Scientist: The site on this PRD domain protein from Thermoanaerobacterium thermosaccharolyticum mixes oily side chains with charged ones. How does a minibinder cover the first while accommodating the second?

The target sequence: MNDNITMRLDILLKGNAIDRETLSMTLKIDDLLKSYDTIYRNNEQYEMFITHIAMMIQRVKNNNYVNEVLDDDIYDEIKKCLSYKEAVDILEKIEGISNTILPESERRFIILHLCNLLERGCNK

The starting binder, with two helices: QNQTEELEKQYQKLYSKSMREAKKQLKKALKKNKKNKKQTLIDIIDIFAKLYKKLDKEFMKIVAKFIQ

Predicted structure:
């Protein structure tokens, strides 16, 4: 845990962007993602995803949800991603770890983020 | 202190701004590439990655200010 993820989460904690409960849940999600060979955890896109997850968990604890949602026509294109089904599966596991069911606005953006990670881990 | 709540608000504000900009650019990509669906998906992912990098960079700067 002395990697860029640990440094990033420590900054969020020390800056009081997240609390220790959020940190704990985010670390469990990071552990889950270690089991996915197609997700390359040592890259900038993954680090940004982890920050988003931490901030989402912290926000949801306070019943704060974003109202912006990816439009249906944009999301229909995202569903064509080869990694789409795996992205949905990962999102459901994230919901289990964070003990929440995310609204569509949060789900669509996280799925796009996961598709980005899965594509980069395989091809780039 | 409500520093956590303030940072949540800042992230949410940046997220909403980035999402609105992403929606604009993605709509243009759909219209421009309507004959090439494979290229449309590539453009969607690339636009998202660039905009999200900007959001992340800006937010981490804000958090760093709160550490001092």
């Amino acid at each position: 845990m002395n990697d860029n993820i640990t440094m990033r989460l420590d900054i969020l904690l020390k800056g009081n962007a997240i609390d220790r409960e959020t940190l704990s849940m985010t670390l469990k999600i990071d552990d889950l993602l270690k089991s996915y060979d197609t997700i390359y955890r040592n890259n900038e896109q993954y680090e940004m995803f982890i920050t988003h997850i931490a901030m989402m968990i912290q926000r949801v604890k306070n019943n704060n949800y974003v109202n912006e949602v990816l439009d249906d026509d944009i999301y229909d294109e995202i569903k064509k991603c080869l990694s789409y089904k795996e992205a949905v599966d990962i999102l459901e596991k994230i919901e289990g770890i964070s003990n929440t069911i995310l609204p569509e606005s949060e789900r669509r953006f996280i799925i796009l983020h996961l598709c980005n990670l899965l594509e980069r881990g395989c091809n780039k | 202190q409500n520093q956590t709540e303030e940072l949540e608000k800042q992230y949410q504000k940046l997220y909403s701004k980035s999402m609105r900009e992403a929606k604009k650019q993605l709509k243009k990509a759909l219209k421009k590439n309507k004959k090439n669906k494979k290229q449309t998906l590539i453009d969607i992912i690339d636009i998202f990655a660039k905009l999200y990098k900007k959001l992340d960079k800006e937010f981490m700067k804000i958090v760093a200010k709160f550490i001092q």

Colleague: We can compare mutants with the parent sequence, meaning the best design so far. Every structure and outcome here is computed, and none is measured.

Scientist: Is L26W, in the binder's first helix, a predicted improvement?

Colleague: Yes, an improvement. Leucine reaches only the target's I74, while tryptophan also meets L70 and L112. The larger ring probably covers more of this hydrophobic patch. This becomes the parent sequence.

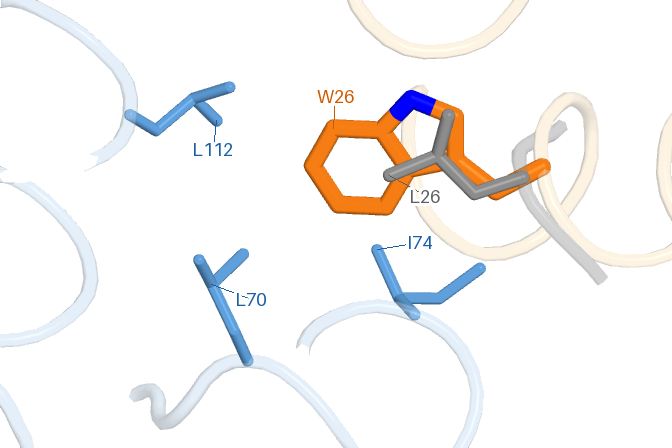
L26W beside target L70, I74 and L112, with the old side chain gray, the new one orange and target residues blue. These views use one predicted model apiece and draw its polar contacts as dashes; some don't hold up in repeat predictions, and the text doesn't count them.

Scientist: With I67V, near the end of the second helix, is predicted binding stronger or weaker?

Colleague: Neither; about equal. Both side chains lie against target I11 and K14, so the extra carbon seems dispensable. The parent sequence stays.

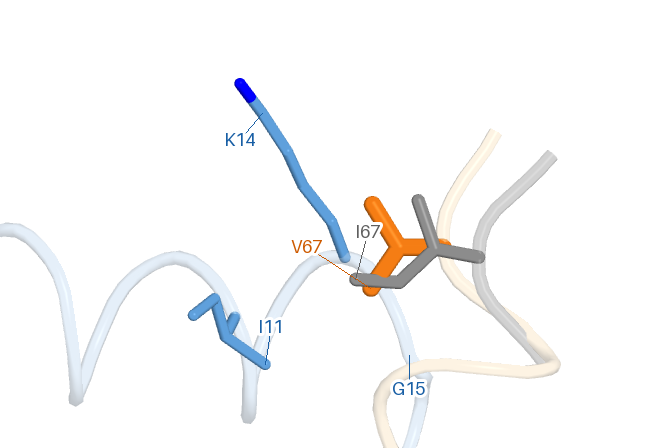
I67V with target I11, K14 and G15.

Scientist: What would you expect E8V and Y15F, both in the first helix, to do to binding?

Colleague: Probably strengthen it. Valine gives up glutamate's hydrogen bond to target N62, keeps R59 and adds M55 and Q58. Phenylalanine loses target E68 but retains H52, V66 and F109. Less polar side chains may suit these spots, though neither change is tested alone. Both join the parent sequence.

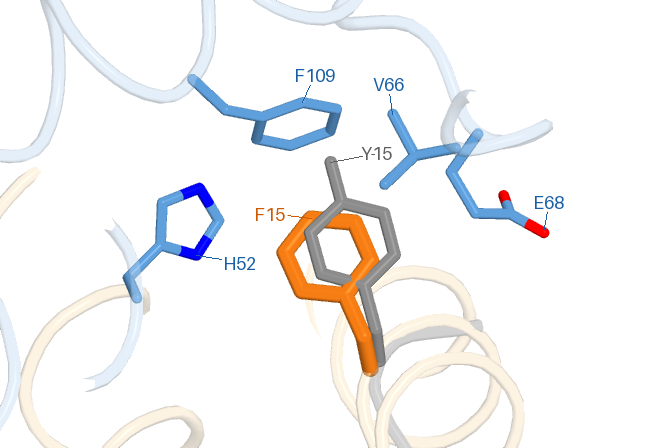
Y15F with target H52, V66, E68 and F109.

Scientist: Does L30M improve on that in the predictions?

Colleague: No, it's a step backward. Leucine in the first helix rests against target D73, I74 and E77, whereas methionine finds no lasting contact. Its flexible chain may settle less readily than a branched one. Leucine stays.

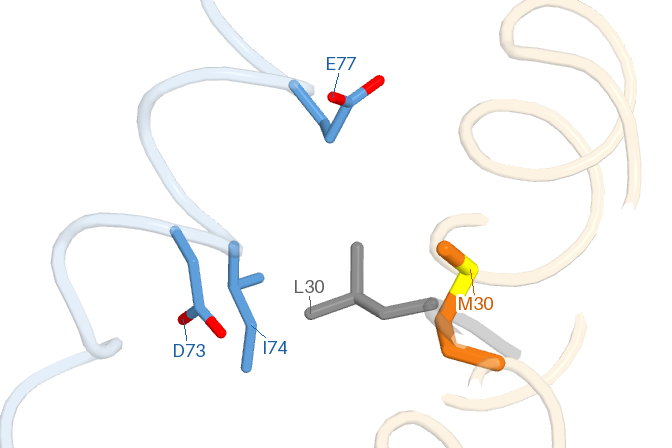
L30M with target D73, I74 and E77.

Scientist: Stronger or weaker for F59L with M60R, in the second helix?

Colleague: Much weaker, as modelled, so both are dropped. Leucine still touches target M55, as phenylalanine does. But methionine's contacts with target R8, I11 and L12 give way to an arginine close to R8. Repulsion and lost hydrophobic contact are likely causes, although F59L may contribute.

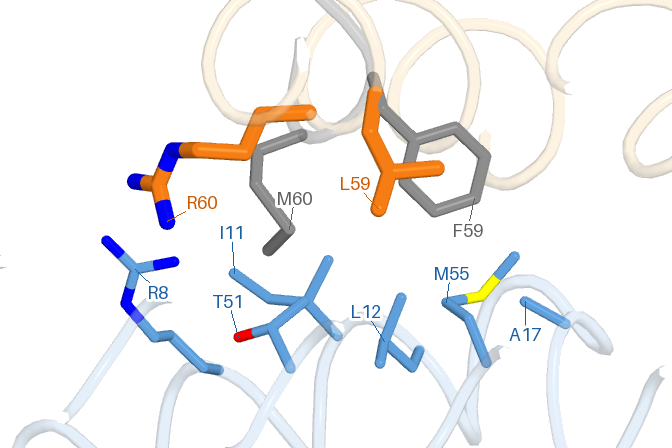
F59L and M60R with target R8, I11, L12 and M55.

Scientist: What do you expect from W26A with D56L?

Colleague: Probably weaker binding. Alanine keeps target I74 but loses L70 and L112. In the second helix, leucine retains target M48 and adds T51, but forfeits aspartate's salt bridge with R8. Either loss could matter, and neither change is kept.

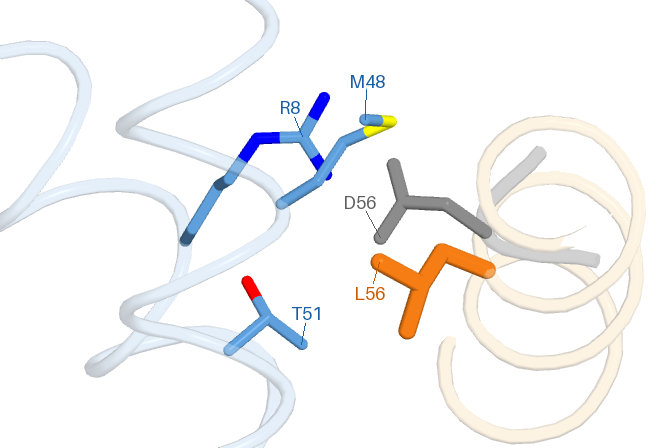
D56L with target R8, M48 and T51.

Scientist: Is Q3N with F48L predicted to beat the parent sequence?

Colleague: No, it falls behind and is discarded. At the binder's tip, the shorter asparagine loses a hydrogen bond to the backbone of target G15 and only grazes N16. In the second helix, leucine meets target L112 and H113 just as phenylalanine does, though perhaps less fully. Their effects can't be separated.

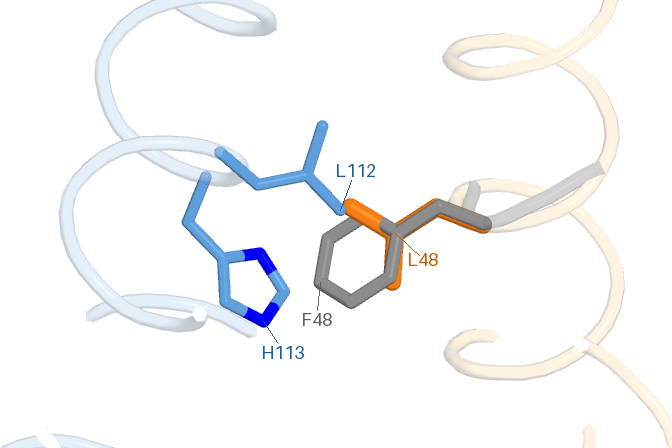
F48L with target L112 and H113.

Scientist: Does Y52K, in the second helix, make modelled binding stronger or weaker?

Colleague: Weaker. Tyrosine touches target M48, H52 and H113, and hydrogen-bonds to H52. Lysine keeps only H113. A charged tip seems poorly suited to this fairly nonpolar spot, so the parent sequence stands.

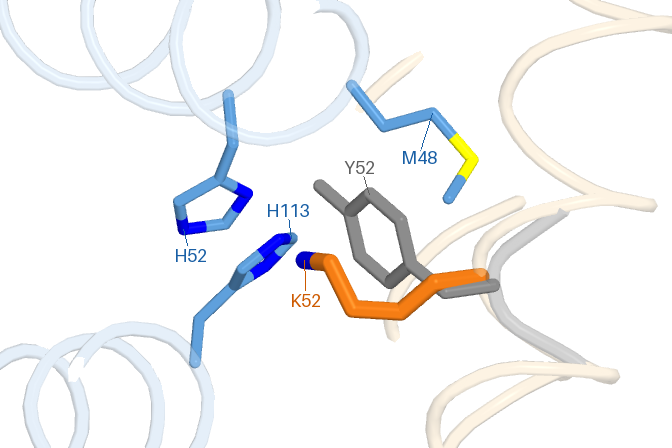
Y52K with target M48, H52 and H113.

Scientist: What would you expect of R20H with K23L, in the first helix?

Colleague: Probably a loss of strength. Histidine only brushes target E68, where arginine forms a salt bridge. Leucine meets target E68 and L70, where lysine has no stable contact in this comparison. The whole binder also shifts, making the cause hard to isolate. Neither carries forward.

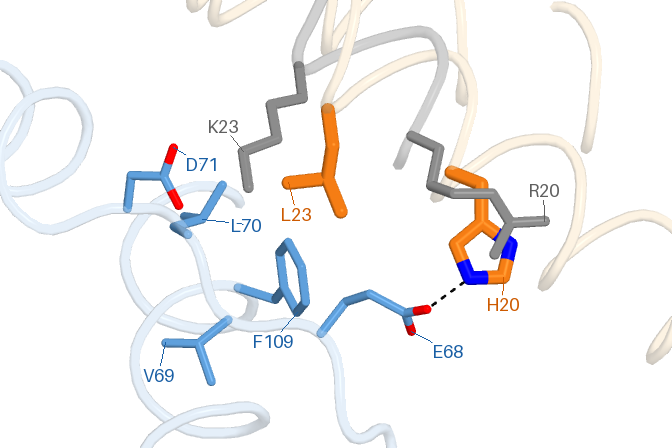
R20H and K23L with target E68, V69, L70 and D71.

Scientist: Is L30K with F66L a predicted improvement?

Colleague: No, a setback, and both are dropped. Lysine forms a salt bridge with target D73 but loses leucine's contacts with I74 and E77, while binder W26 slips off target L70 and L112. In the second helix, L66 scarcely reaches target G15, which phenylalanine touches. The new charge pair apparently cannot repay the lost packing.

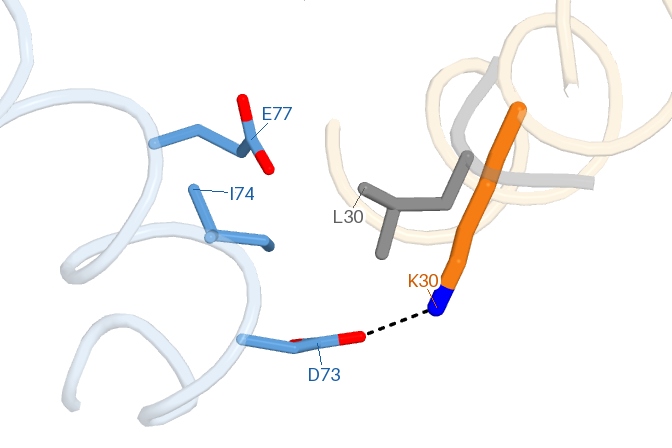
L30K with target D73, I74 and E77.

Scientist: Stronger or weaker with F48R alone?

Colleague: Weaker, the predictions say. Arginine keeps target L112 but loses H113. Charge beside a leucine is probably a poor substitute for an aromatic face, so phenylalanine stays.

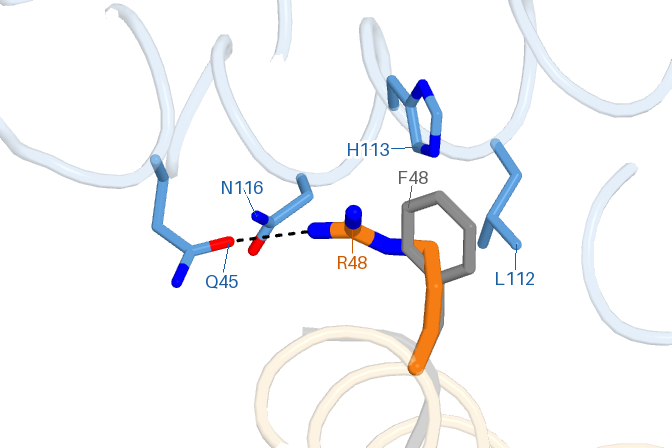
F48R with target Q45, L112, H113 and N116.

Scientist: What should I45F with Y52M, both in the second helix, do to binding?

Colleague: Probably strengthen it. Isoleucine reaches only target N116, while phenylalanine spreads across L112, C115, N116, E119 and R120. Methionine loses tyrosine's hydrogen bond to target H52 but, unlike lysine, holds both M48 and H113. The broader coverage at 45 plausibly drives the gain, though the changes come together. Both enter the parent sequence.

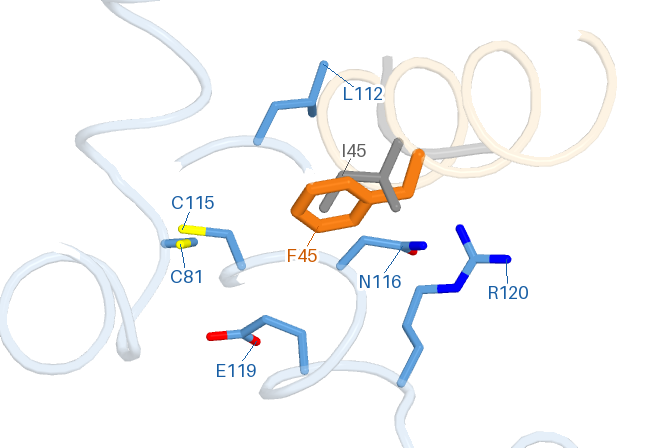
I45F with target L112, C115, N116, E119 and R120.

Scientist: Does L7V with F45M improve predicted binding?

Colleague: No, it's a step backward. In the first helix, valine keeps target A17 and adds N16, while binder Q3 and T4 lose backbone hydrogen bonds to the target. Methionine retains target C115, N116 and R120 but loses L112 and E119. That fits a preference for the ring without proving one. Neither is kept.

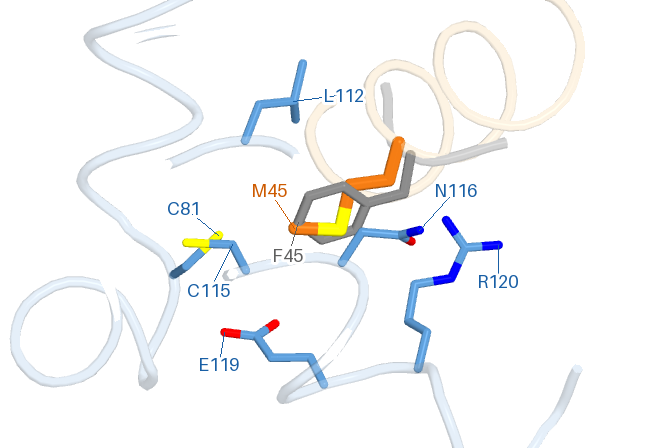
F45M with target L112, C115, N116, E119 and R120.

Scientist: Is F48L with V63T modelled as stronger or weaker?

Colleague: Weaker, so the parent sequence holds. Leucine keeps target L112 and H113 and even adds F109 and N116. But late in the second helix, valine touches target I11, L12, G15 and A17, and threonine retains only I11. Its hydroxyl may be unwelcome there, though F48L could share the cost.

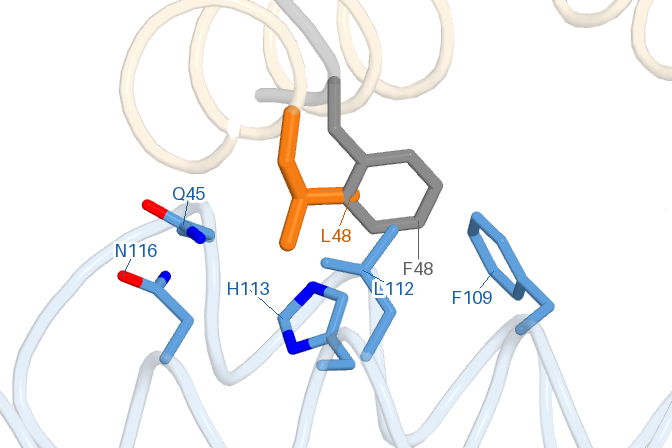
F48L with target F109, L112, H113 and N116.

Scientist: What, if anything, would you expect S16E to do?

Colleague: Probably nothing to binding strength. This first-helix serine touches target E68, whereas glutamate only skims V66. The binder shifts, with its E5 meeting target G15 and N16 as its Q3 lets go, which may compensate. Serine stays.

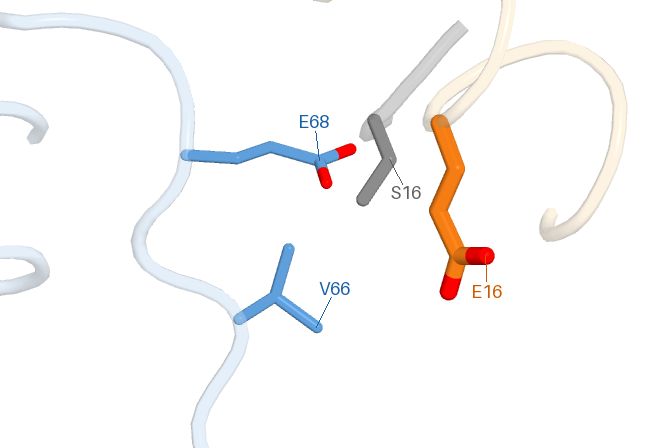
S16E with target V66 and E68.

Scientist: Is F15D with I67L a predicted improvement?

Colleague: No, it does worse and is set aside. Aspartate loses phenylalanine's contacts with target V66 and F109 and hardly reaches H52. Leucine preserves isoleucine's contacts with target I11 and K14, so the short, charged side chain at 15 is the likelier cause.

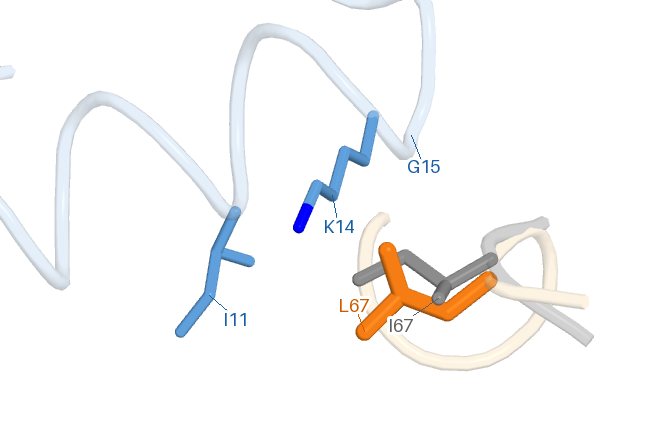
I67L with target I11, K14 and G15.

Scientist: Stronger or weaker for Q3L with I44F?

Colleague: Neither; predicted binding is about equal. Leucine loses the hydrogen bond to target G15 but still touches N16. In the second helix, phenylalanine keeps target I74 and trades E77 and I78 for L112. Gains and losses may cancel, and the parent sequence remains.

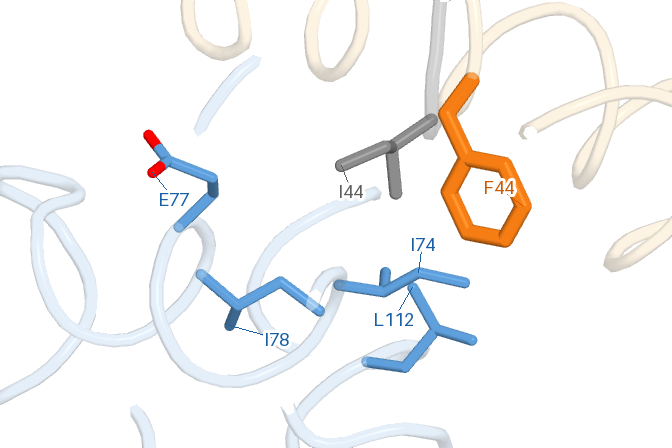
I44F with target I74, E77, I78 and L112.

Scientist: What would you expect from F15I with K37R?

Colleague: Probably no difference, so neither is adopted. Isoleucine keeps target F109 but loses H52 and V66, while binder Y11 gains contact with H52, perhaps compensating. Early in the second helix, arginine adds contact with target K80 but, like lysine, puts positive charge beside it.

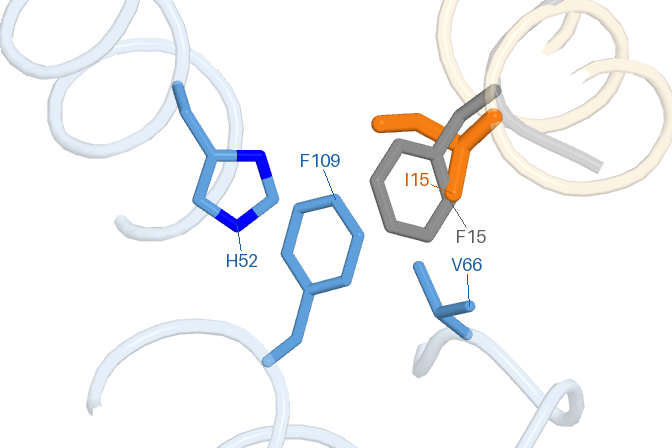
F15I with target H52, V66 and F109.

Scientist: Which design comes out best overall?

Colleague: The one carrying E8V, Y15F, L26W, I45F and Y52M. It is predicted to bind far better than the start, with a confidently modelled interface.

Its sequence: QNQTEELVKQYQKLFSKSMREAKKQWKKALKKNKKNKKQTLIDIFDIFAKLMKKLDKEFMKIVAKFIQ

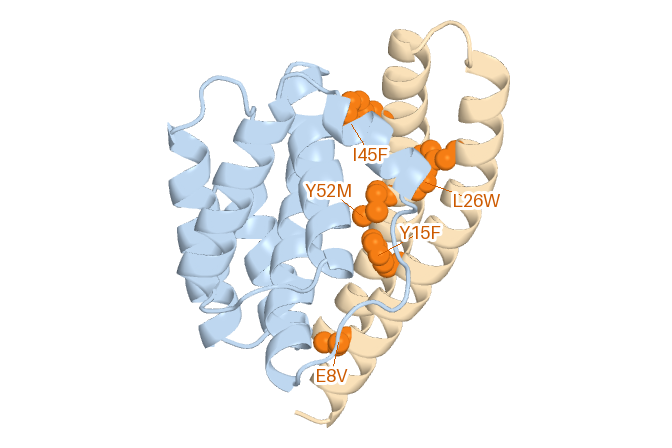
The final complex, with the target pale blue, the binder pale orange and side chains that differ from the start as orange spheres.

Scientist: So what does this target want from a binder?

Colleague: The predictions favor broad hydrophobic coverage. The clearest single-change evidence supports tryptophan at binder position 26, against target L70, I74 and L112; leucine at 30, against I74 and E77; and phenylalanine over arginine at 48, against L112 and H113.

Paired changes suggest a ring at binder position 45 along the target helix around N116, valine at 8, and a nonpolar side chain at 15 near target F109. Binder M60 and V63 appear to suit target I11 and L12, and either tyrosine or methionine serves at 52. The favored design also keeps salt bridges from binder D56 to target R8 and from binder R20 to target E68. Binder positions 16, 44 and 67 seem to allow some variation.

The predictions disfavor charge at binder positions 48 and 52, and probably at 15, 30 and especially 60, beside target R8. They also argue against shrinking the rings at 26, 45 and 48, or giving up hydrophobic packing for a new salt bridge.